# A nanobody against the chemotaxis protein CheW

The binder covered a surface made mostly of β-strands on CheW, a chemotaxis protein from Gluconobacter. Hydrophobic side chains lay there among acidic and basic ones.

Target sequence: MSQILIFSSNNQEYSIDIRCVKEIRNWINSTPVPDSSEFLEGIINIRGSVIPLIDFSKKINASGMKHEKKAIIVVEGNNKIISFSVEDVLEILDFEQENLKDFSNLNLNENCSFFEGIINLENRNIFKIDESLFIKDCIHGD

Starting nanobody sequence: DVQLVESGGGLVQPGGSLRLSCAASESPHVMLRMAWYRQGPGEQRELVAVIRFAGGANYADSVKGRFTISRDNAKNMVYLLMSNLRPEDTAVYYCNRYKGGPWGQGTQVTVSS

Predicted starting complex, target first:
Amino acid sequence: MSQILIFSSNNQEYSIDIRCVKEIRNWINSTPVPDSSEFLEGIINIRGSVIPLIDFSKKINASGMKHEKKAIIVVEGNNKIISFSVEDVLEILDFEQENLKDFSNLNLNENCSFFEGIINLENRNIFKIDESLFIKDCIHGD
Amino acid sequence: DVQLVESGGGLVQPGGSLRLSCAASESPHVMLRMAWYRQGPGEQRELVAVIRFAGGANYADSVKGRFTISRDNAKNMVYLLMSNLRPEDTAVYYCNRYKGGPWGQGTQVTVSS
């Protein structure tokens, strides 16, 4: 039994292991970085540490025309700390691994290297993120 | 251990207003989706209002247009502004995680003619 943090972006729910979450805060403006990747929103200062801020919607290649970023999730893994902006943070739930279904079982052709699969709970479809792959992909790209 | 503490209740005349406060110690996961509930004499506890981390809110039909739930995430505070109070709003009001527990002591609101 594991605990996951559920958040939303572009009318879809996503989740990440709560153990990697260091902080959840309201969205703040970042300092833009010239000539950076399109999903890097900028850098922010959290308690003296300079941390990249990733636009989650852009990172997952969601073609949102309108973008209400209201929250920031700070995560640590692979000896790195990053943050990403999302539309809202919803709840923490327990889940069991048997409720996680990979994309093969659902016949989906998603080009999402850092998703473990989909959790179906209470008629909700929640994408489960592999935090290690996500952090690695955000830092060094593809 | 995170404790939620309700305050701001009191005795008020019909048509009056009160602002309830809910404070939490420092844990962001306690203050994600938060709610106010109330329990009147001899009644079951009922949901009054819910607020999401980003501020979206929903209300029970009985309080729509009269009550406003709000939050200050930097201070780990949730509020309930109650306006145009009626005798049927008399209850102990509780703050908690949406569909969470355990419950605190609550704060008594009494609307008396």

All structures and binding changes here were computational predictions rather than observations. Numbering is sequential along each chain, not by an antibody scheme.

At the start, the binder's CDR1 lay along the target's V89, E91 and I92, while CDR2 met target residues I24, R25, K70, A71, D88 and V89. The binder's framework residue N73 hydrogen-bonded to the target's N26. Each mutant was compared with its parent, the best design up to that point.

## F53P

With F53P, predicted affinity fell sharply. The binder's F53, in CDR2, had rested against the target's I24, R25, A71 and V89, and the mutant could not be placed reliably. Proline probably removed a broad nonpolar contact and may also have strained the loop.

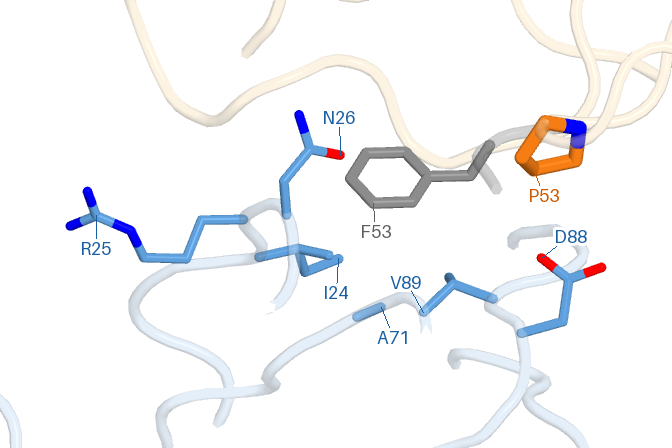
F53P near the target's I24, R25, A71 and V89, with the old side chain gray, the new one orange and target residues blue. The close-ups each come from a single predicted structure, whose polar contacts are dashed; the text follows the consensus of the predictions, so the two can differ.

## R52E

The R52E mutant looked like a better binder than the parent in the prediction. In CDR2, R52 had leaned against the target's D88, and glutamate put a like charge near that aspartate. This would normally be unfavorable, so the contacts did not explain the gain. R52E was carried forward.

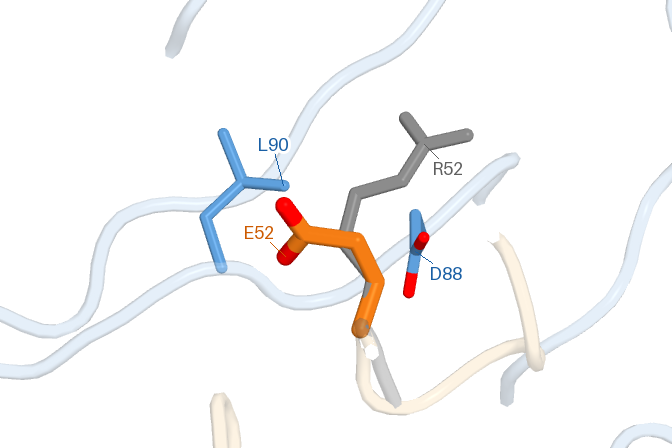
R52E beside the target's D88 and L90.

## R33K

R33K was a large predicted step back from the parent. The CDR1 arginine had formed a salt bridge with the target's E91, whereas lysine only grazed the target's L90. Positive charge alone seemed insufficient, perhaps because lysine lacks arginine's reach and forked hydrogen-bonding tip.

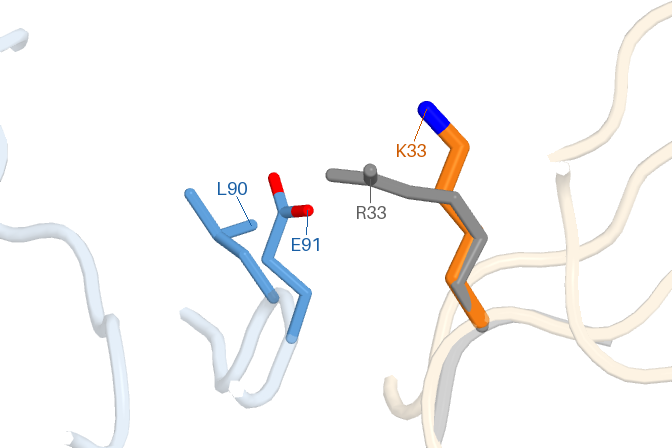
R33K beside the target's L90 and E91.

## L32P+Y98W

Given L32P+Y98W, the binder was expected to bind better. In CDR1, P32 kept leucine's contacts with the target's E91 and I92, gave up V89 and L90, and reached L5. In CDR3, W98 brushed the target's E91, where tyrosine had made no lasting contact.

The binder's R97 also settled against the target's I92 and hydrogen-bonded to its backbone. Neither mutation was tested alone, so neither could take the credit, and both joined the parent.

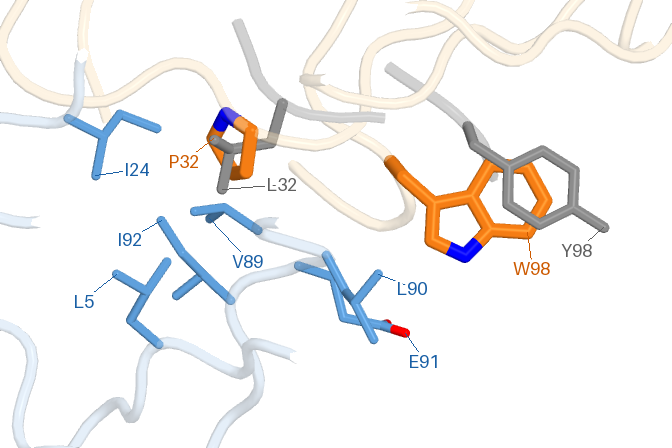
L32P+Y98W with the target's L5, I24 and V89 through I92.

## R33Q+R97Q

Predicted affinity dropped steeply with R33Q+R97Q. Q33 kept the backbone hydrogen bond and packing with the target's L90 but lost the salt bridge to E91. Q97 preserved both kinds of contact with the target's I92.

Elsewhere, the binder's P32 left the target's L5, and A54 lost its backbone hydrogen bond to the target's D88. The missing salt bridge was a plausible cause, though the paired mutations could not be separated.

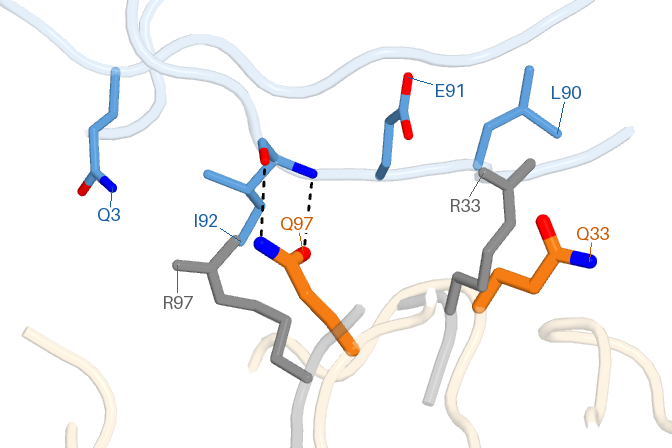
R33Q+R97Q near the target's Q3, L90, E91 and I92.

## R33K on the L32P+R52E+Y98W parent

In this background, the R33K mutant was modelled as a worse binder than the parent. Lysine kept the backbone bond to the target's L90 and touched E91, but formed no salt bridge. Hydrogen bonds from the binder's A54 and R97 also disappeared. Again, charge seemed to need the right geometry.

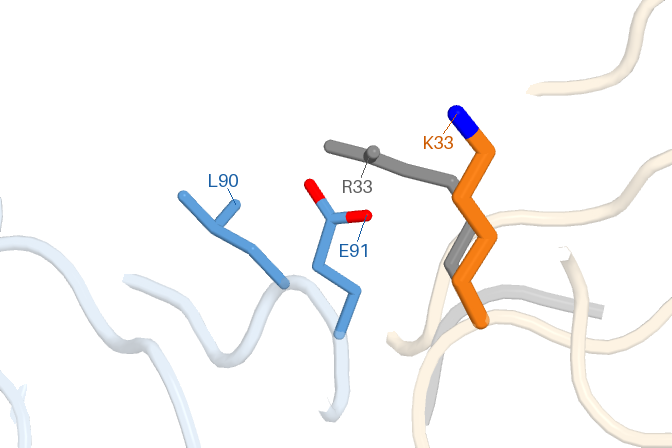
R33K in the newer parent, beside the target's L90 and E91.

## F53R

F53R marked a severe regression in predicted binding, and no dependable arrangement of the complex emerged. A flexible cation probably suited the site poorly, since the phenyl ring had covered nonpolar target residues and lain beside the target's own positive R25.

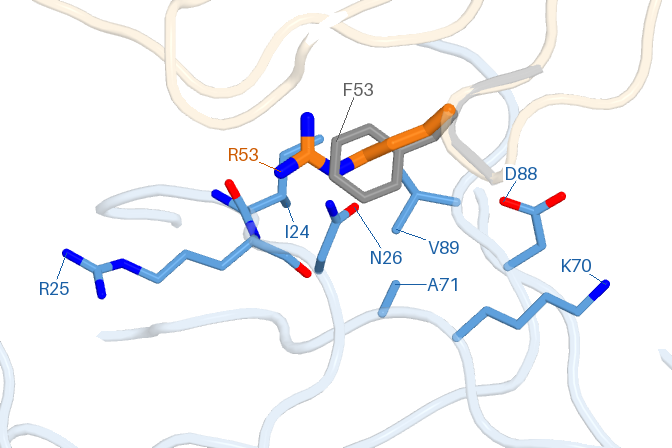
F53R laid onto the parent's pose, near the target's I24, R25, A71 and V89.

## F53V

With F53V, the nanobody was expected to bind less well. Valine still touched the target's I24 and V89 but no longer reached R25 or A71. The binder's V30 gained the target's V21, while P32, A54 and N73 each lost an interaction. A small hydrophobic group apparently replaced only part of the ring.

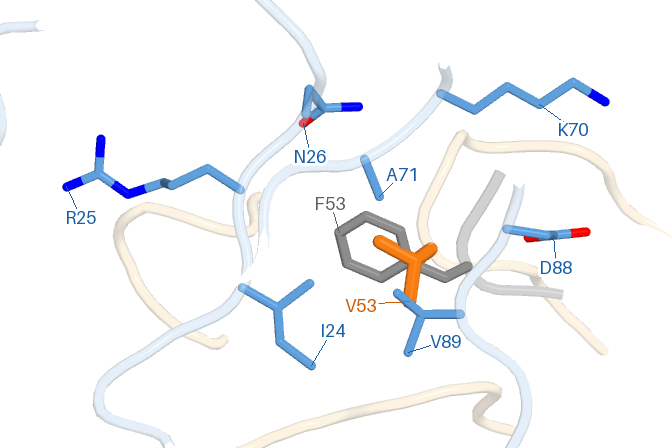
F53V among the target's I24, R25, A71 and V89.

## H29I

H29I lowered the predicted affinity. In this parent, the CDR1 histidine had no persistent partner, while isoleucine nestled against the target's I18, V21 and I24.

The binder's M31 and P32 gained contacts too, but P32 left the target's L5 and A54 lost its bond to the target's D88. The new hydrophobic packing may have come at the cost of shifting the rest of the interface.

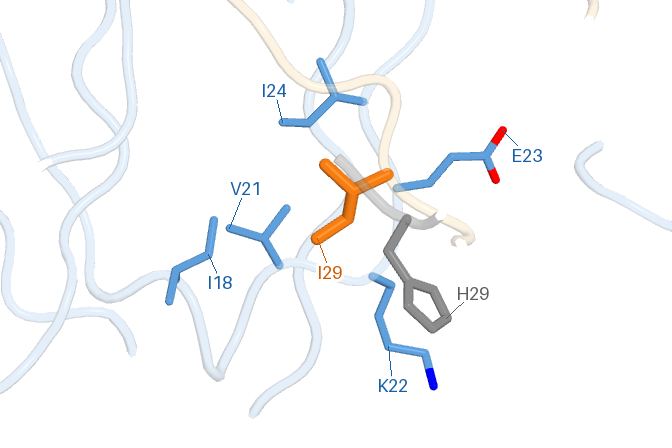
H29I near the target's I18, V21 and I24.

## R97N

The R97N mutant appeared far weaker than the parent in the prediction. Arginine had lain against the target's I92 and bonded to its backbone, and the short, polar asparagine did neither. Other contacts were reshuffled, with the binder's H29 finding the target's I18 and V30 leaving the target's I24. Losing CDR3's hold on I92 probably contributed.

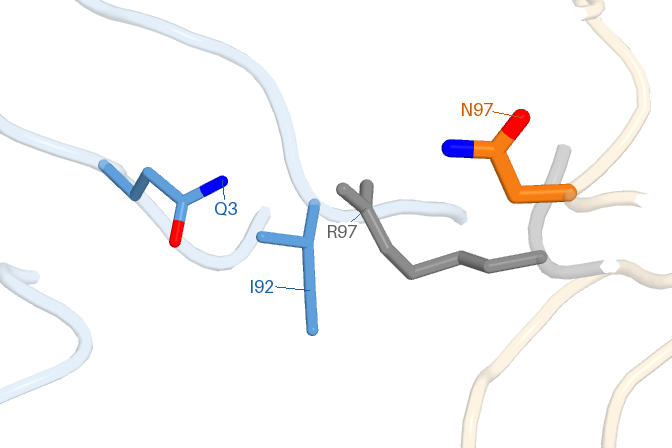
R97N beside the target's Q3 and I92.

## R97I

R97I left predicted binding about level with the parent, which was retained. Isoleucine lost the hydrogen bond but stayed against the target's I92. Set beside R97N, this suggested that covering I92 mattered more than the charge or the hydrogen bond.

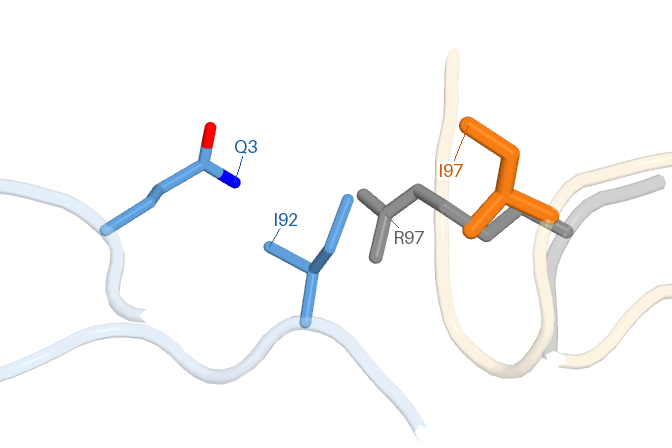
R97I beside the target's Q3 and I92.

## F53H

Carrying F53H, the binder was expected to bind much worse. Histidine retained the target's I24 and V89 but lost R25 and A71, and the binder's R97 lost its hydrogen bond. Valine had kept the same partners at less cost, so burying a polar ring may have added a penalty.

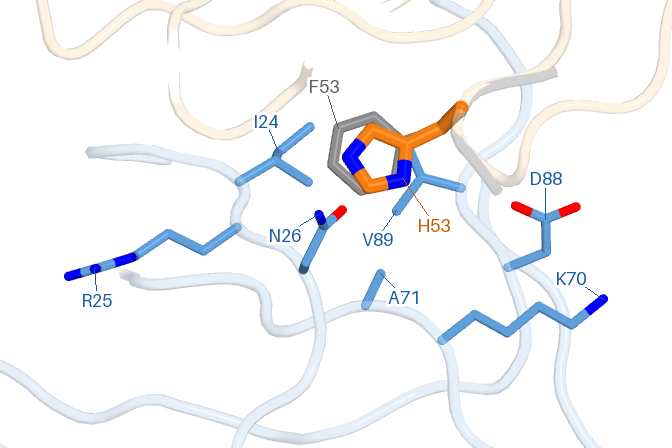
F53H among the target's I24, R25, A71 and V89.

## R33F

Computed affinity went far down with R33F, and the mutant's position on the target was uncertain. Arginine had engaged the target's L90 and E91. A phenyl ring could offer that glutamate no countercharge, which probably contributed to the loss.

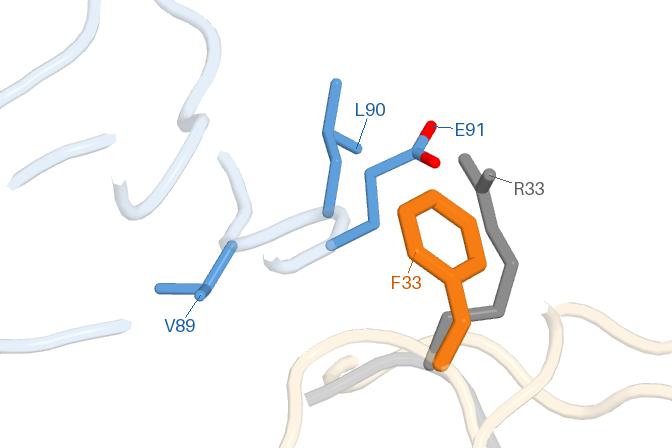
R33F laid onto the parent's pose, beside the target's V89, L90 and E91.

## F53L

The F53L mutant came out as a much poorer predicted binder than the parent, with no trustworthy docking. Leucine is hydrophobic, so the patch around the target's I24 and V89 seemed to select for shape as well, favoring a flat ring. Why leucine fared worse than valine remained unexplained.

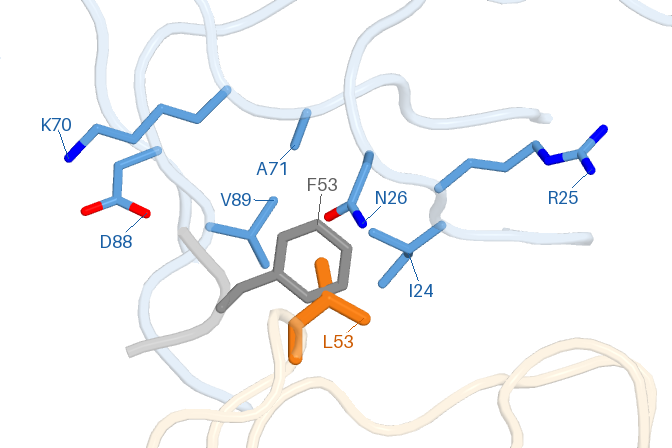
F53L near the target's I24, R25, A71 and V89.

## A54Y

A54Y was a major predicted setback. In CDR2, alanine had touched the target's K70 and bonded through its backbone to D88. Tyrosine lay against both but lost that bond, and the binder's R97 lost its bond to the target's I92. The large, rigid ring may have been hard to accommodate.

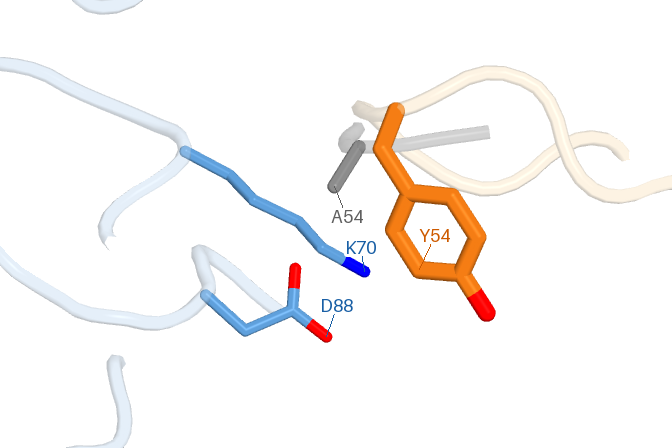
A54Y beside the target's K70 and D88.

## R33Y

Once given R33Y, the binder was predicted to bind far less well. Tyrosine kept the backbone bond to the target's L90, hydrogen-bonded to D88 and lay along D88 through L90. These contacts apparently could not replace the E91 salt bridge, which every substitution here had lost. The hydrogen bonds from the binder's A54 and R97 were lost too.

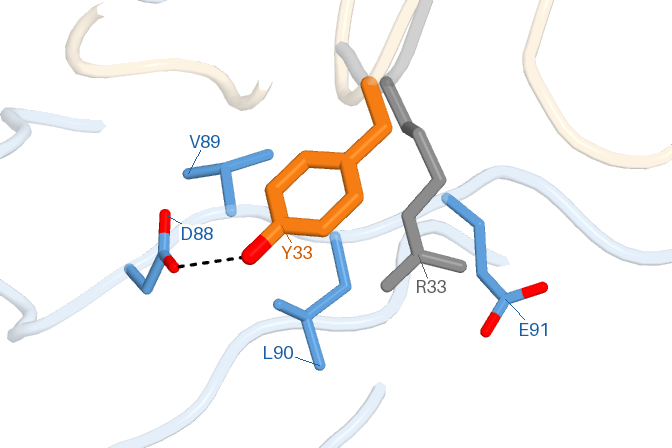
R33Y alongside the target's D88 through E91.

## A54L

A54L raised the predicted affinity and was kept. Leucine rested against the target's K70 and D88, giving up alanine's backbone bond, and the binder's P32 gained the target's I24. The binder's E52 was no longer close to D88, and R97 lost its hydrogen bond.

Tyrosine had changed the contacts in nearly the same way, so they did not account for the opposite outcomes. Leucine's smaller, more adaptable side chain may simply have fitted better along the lysine's hydrocarbon stem.

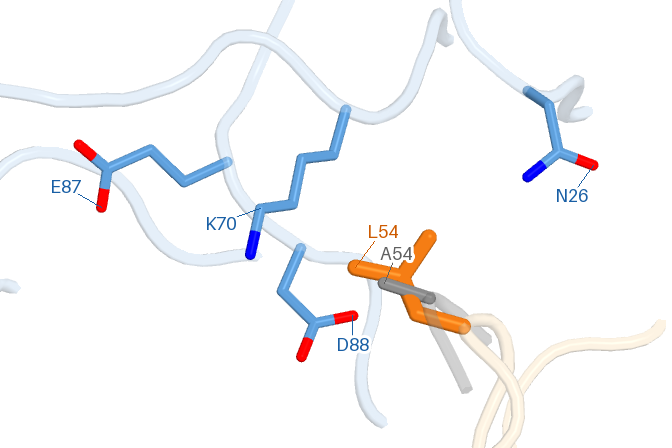
A54L with the target's N26, K70, E87 and D88.

## The final design and what CheW favored

The best design was L32P+R52E+A54L+Y98W. It was predicted to bind far better than the starting nanobody, with a confidently modelled interface.

Final sequence: DVQLVESGGGLVQPGGSLRLSCAASESPHVMPRMAWYRQGPGEQRELVAVIEFLGGANYADSVKGRFTISRDNAKNMVYLLMSNLRPEDTAVYYCNRWKGGPWGQGTQVTVSS

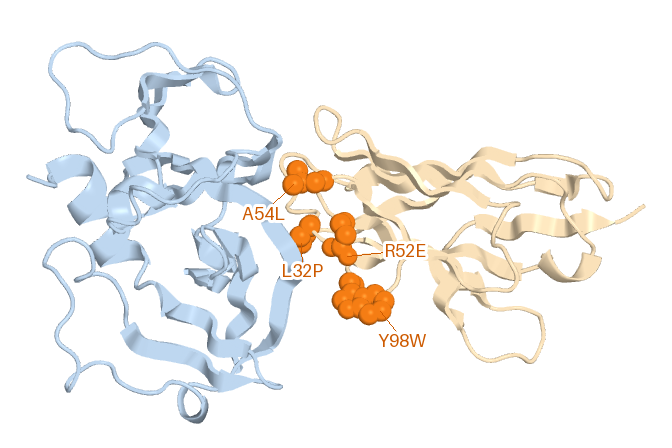
The final complex, with the target pale blue, the binder pale orange and side chains that differ from the start as orange spheres.

The predictions favored arginine at binder position 33, with a salt bridge to the target's E91 and a backbone bond to L90. At position 53 they favored phenylalanine, spanning the target's I24, R25, A71 and V89. Position 54 did best with a medium-sized aliphatic side chain against the target's K70 and D88, and position 97 needed one able to cover the target's I92, as arginine and isoleucine did.

Around these, the binder's P28 met the target's K22 and R47, V30 covered the target's I18, V21 and I24, and N73 bonded to the target's N26. P32 and W98 were supported only as a pair, and E52 helped for reasons the contacts did not reveal.

The predictions argued against replacing the binder's R33 or F53, even with similar residues, and against tyrosine at 54, asparagine at 97 and isoleucine at 29. They favored added contacts only where the rest of the interface could accommodate them.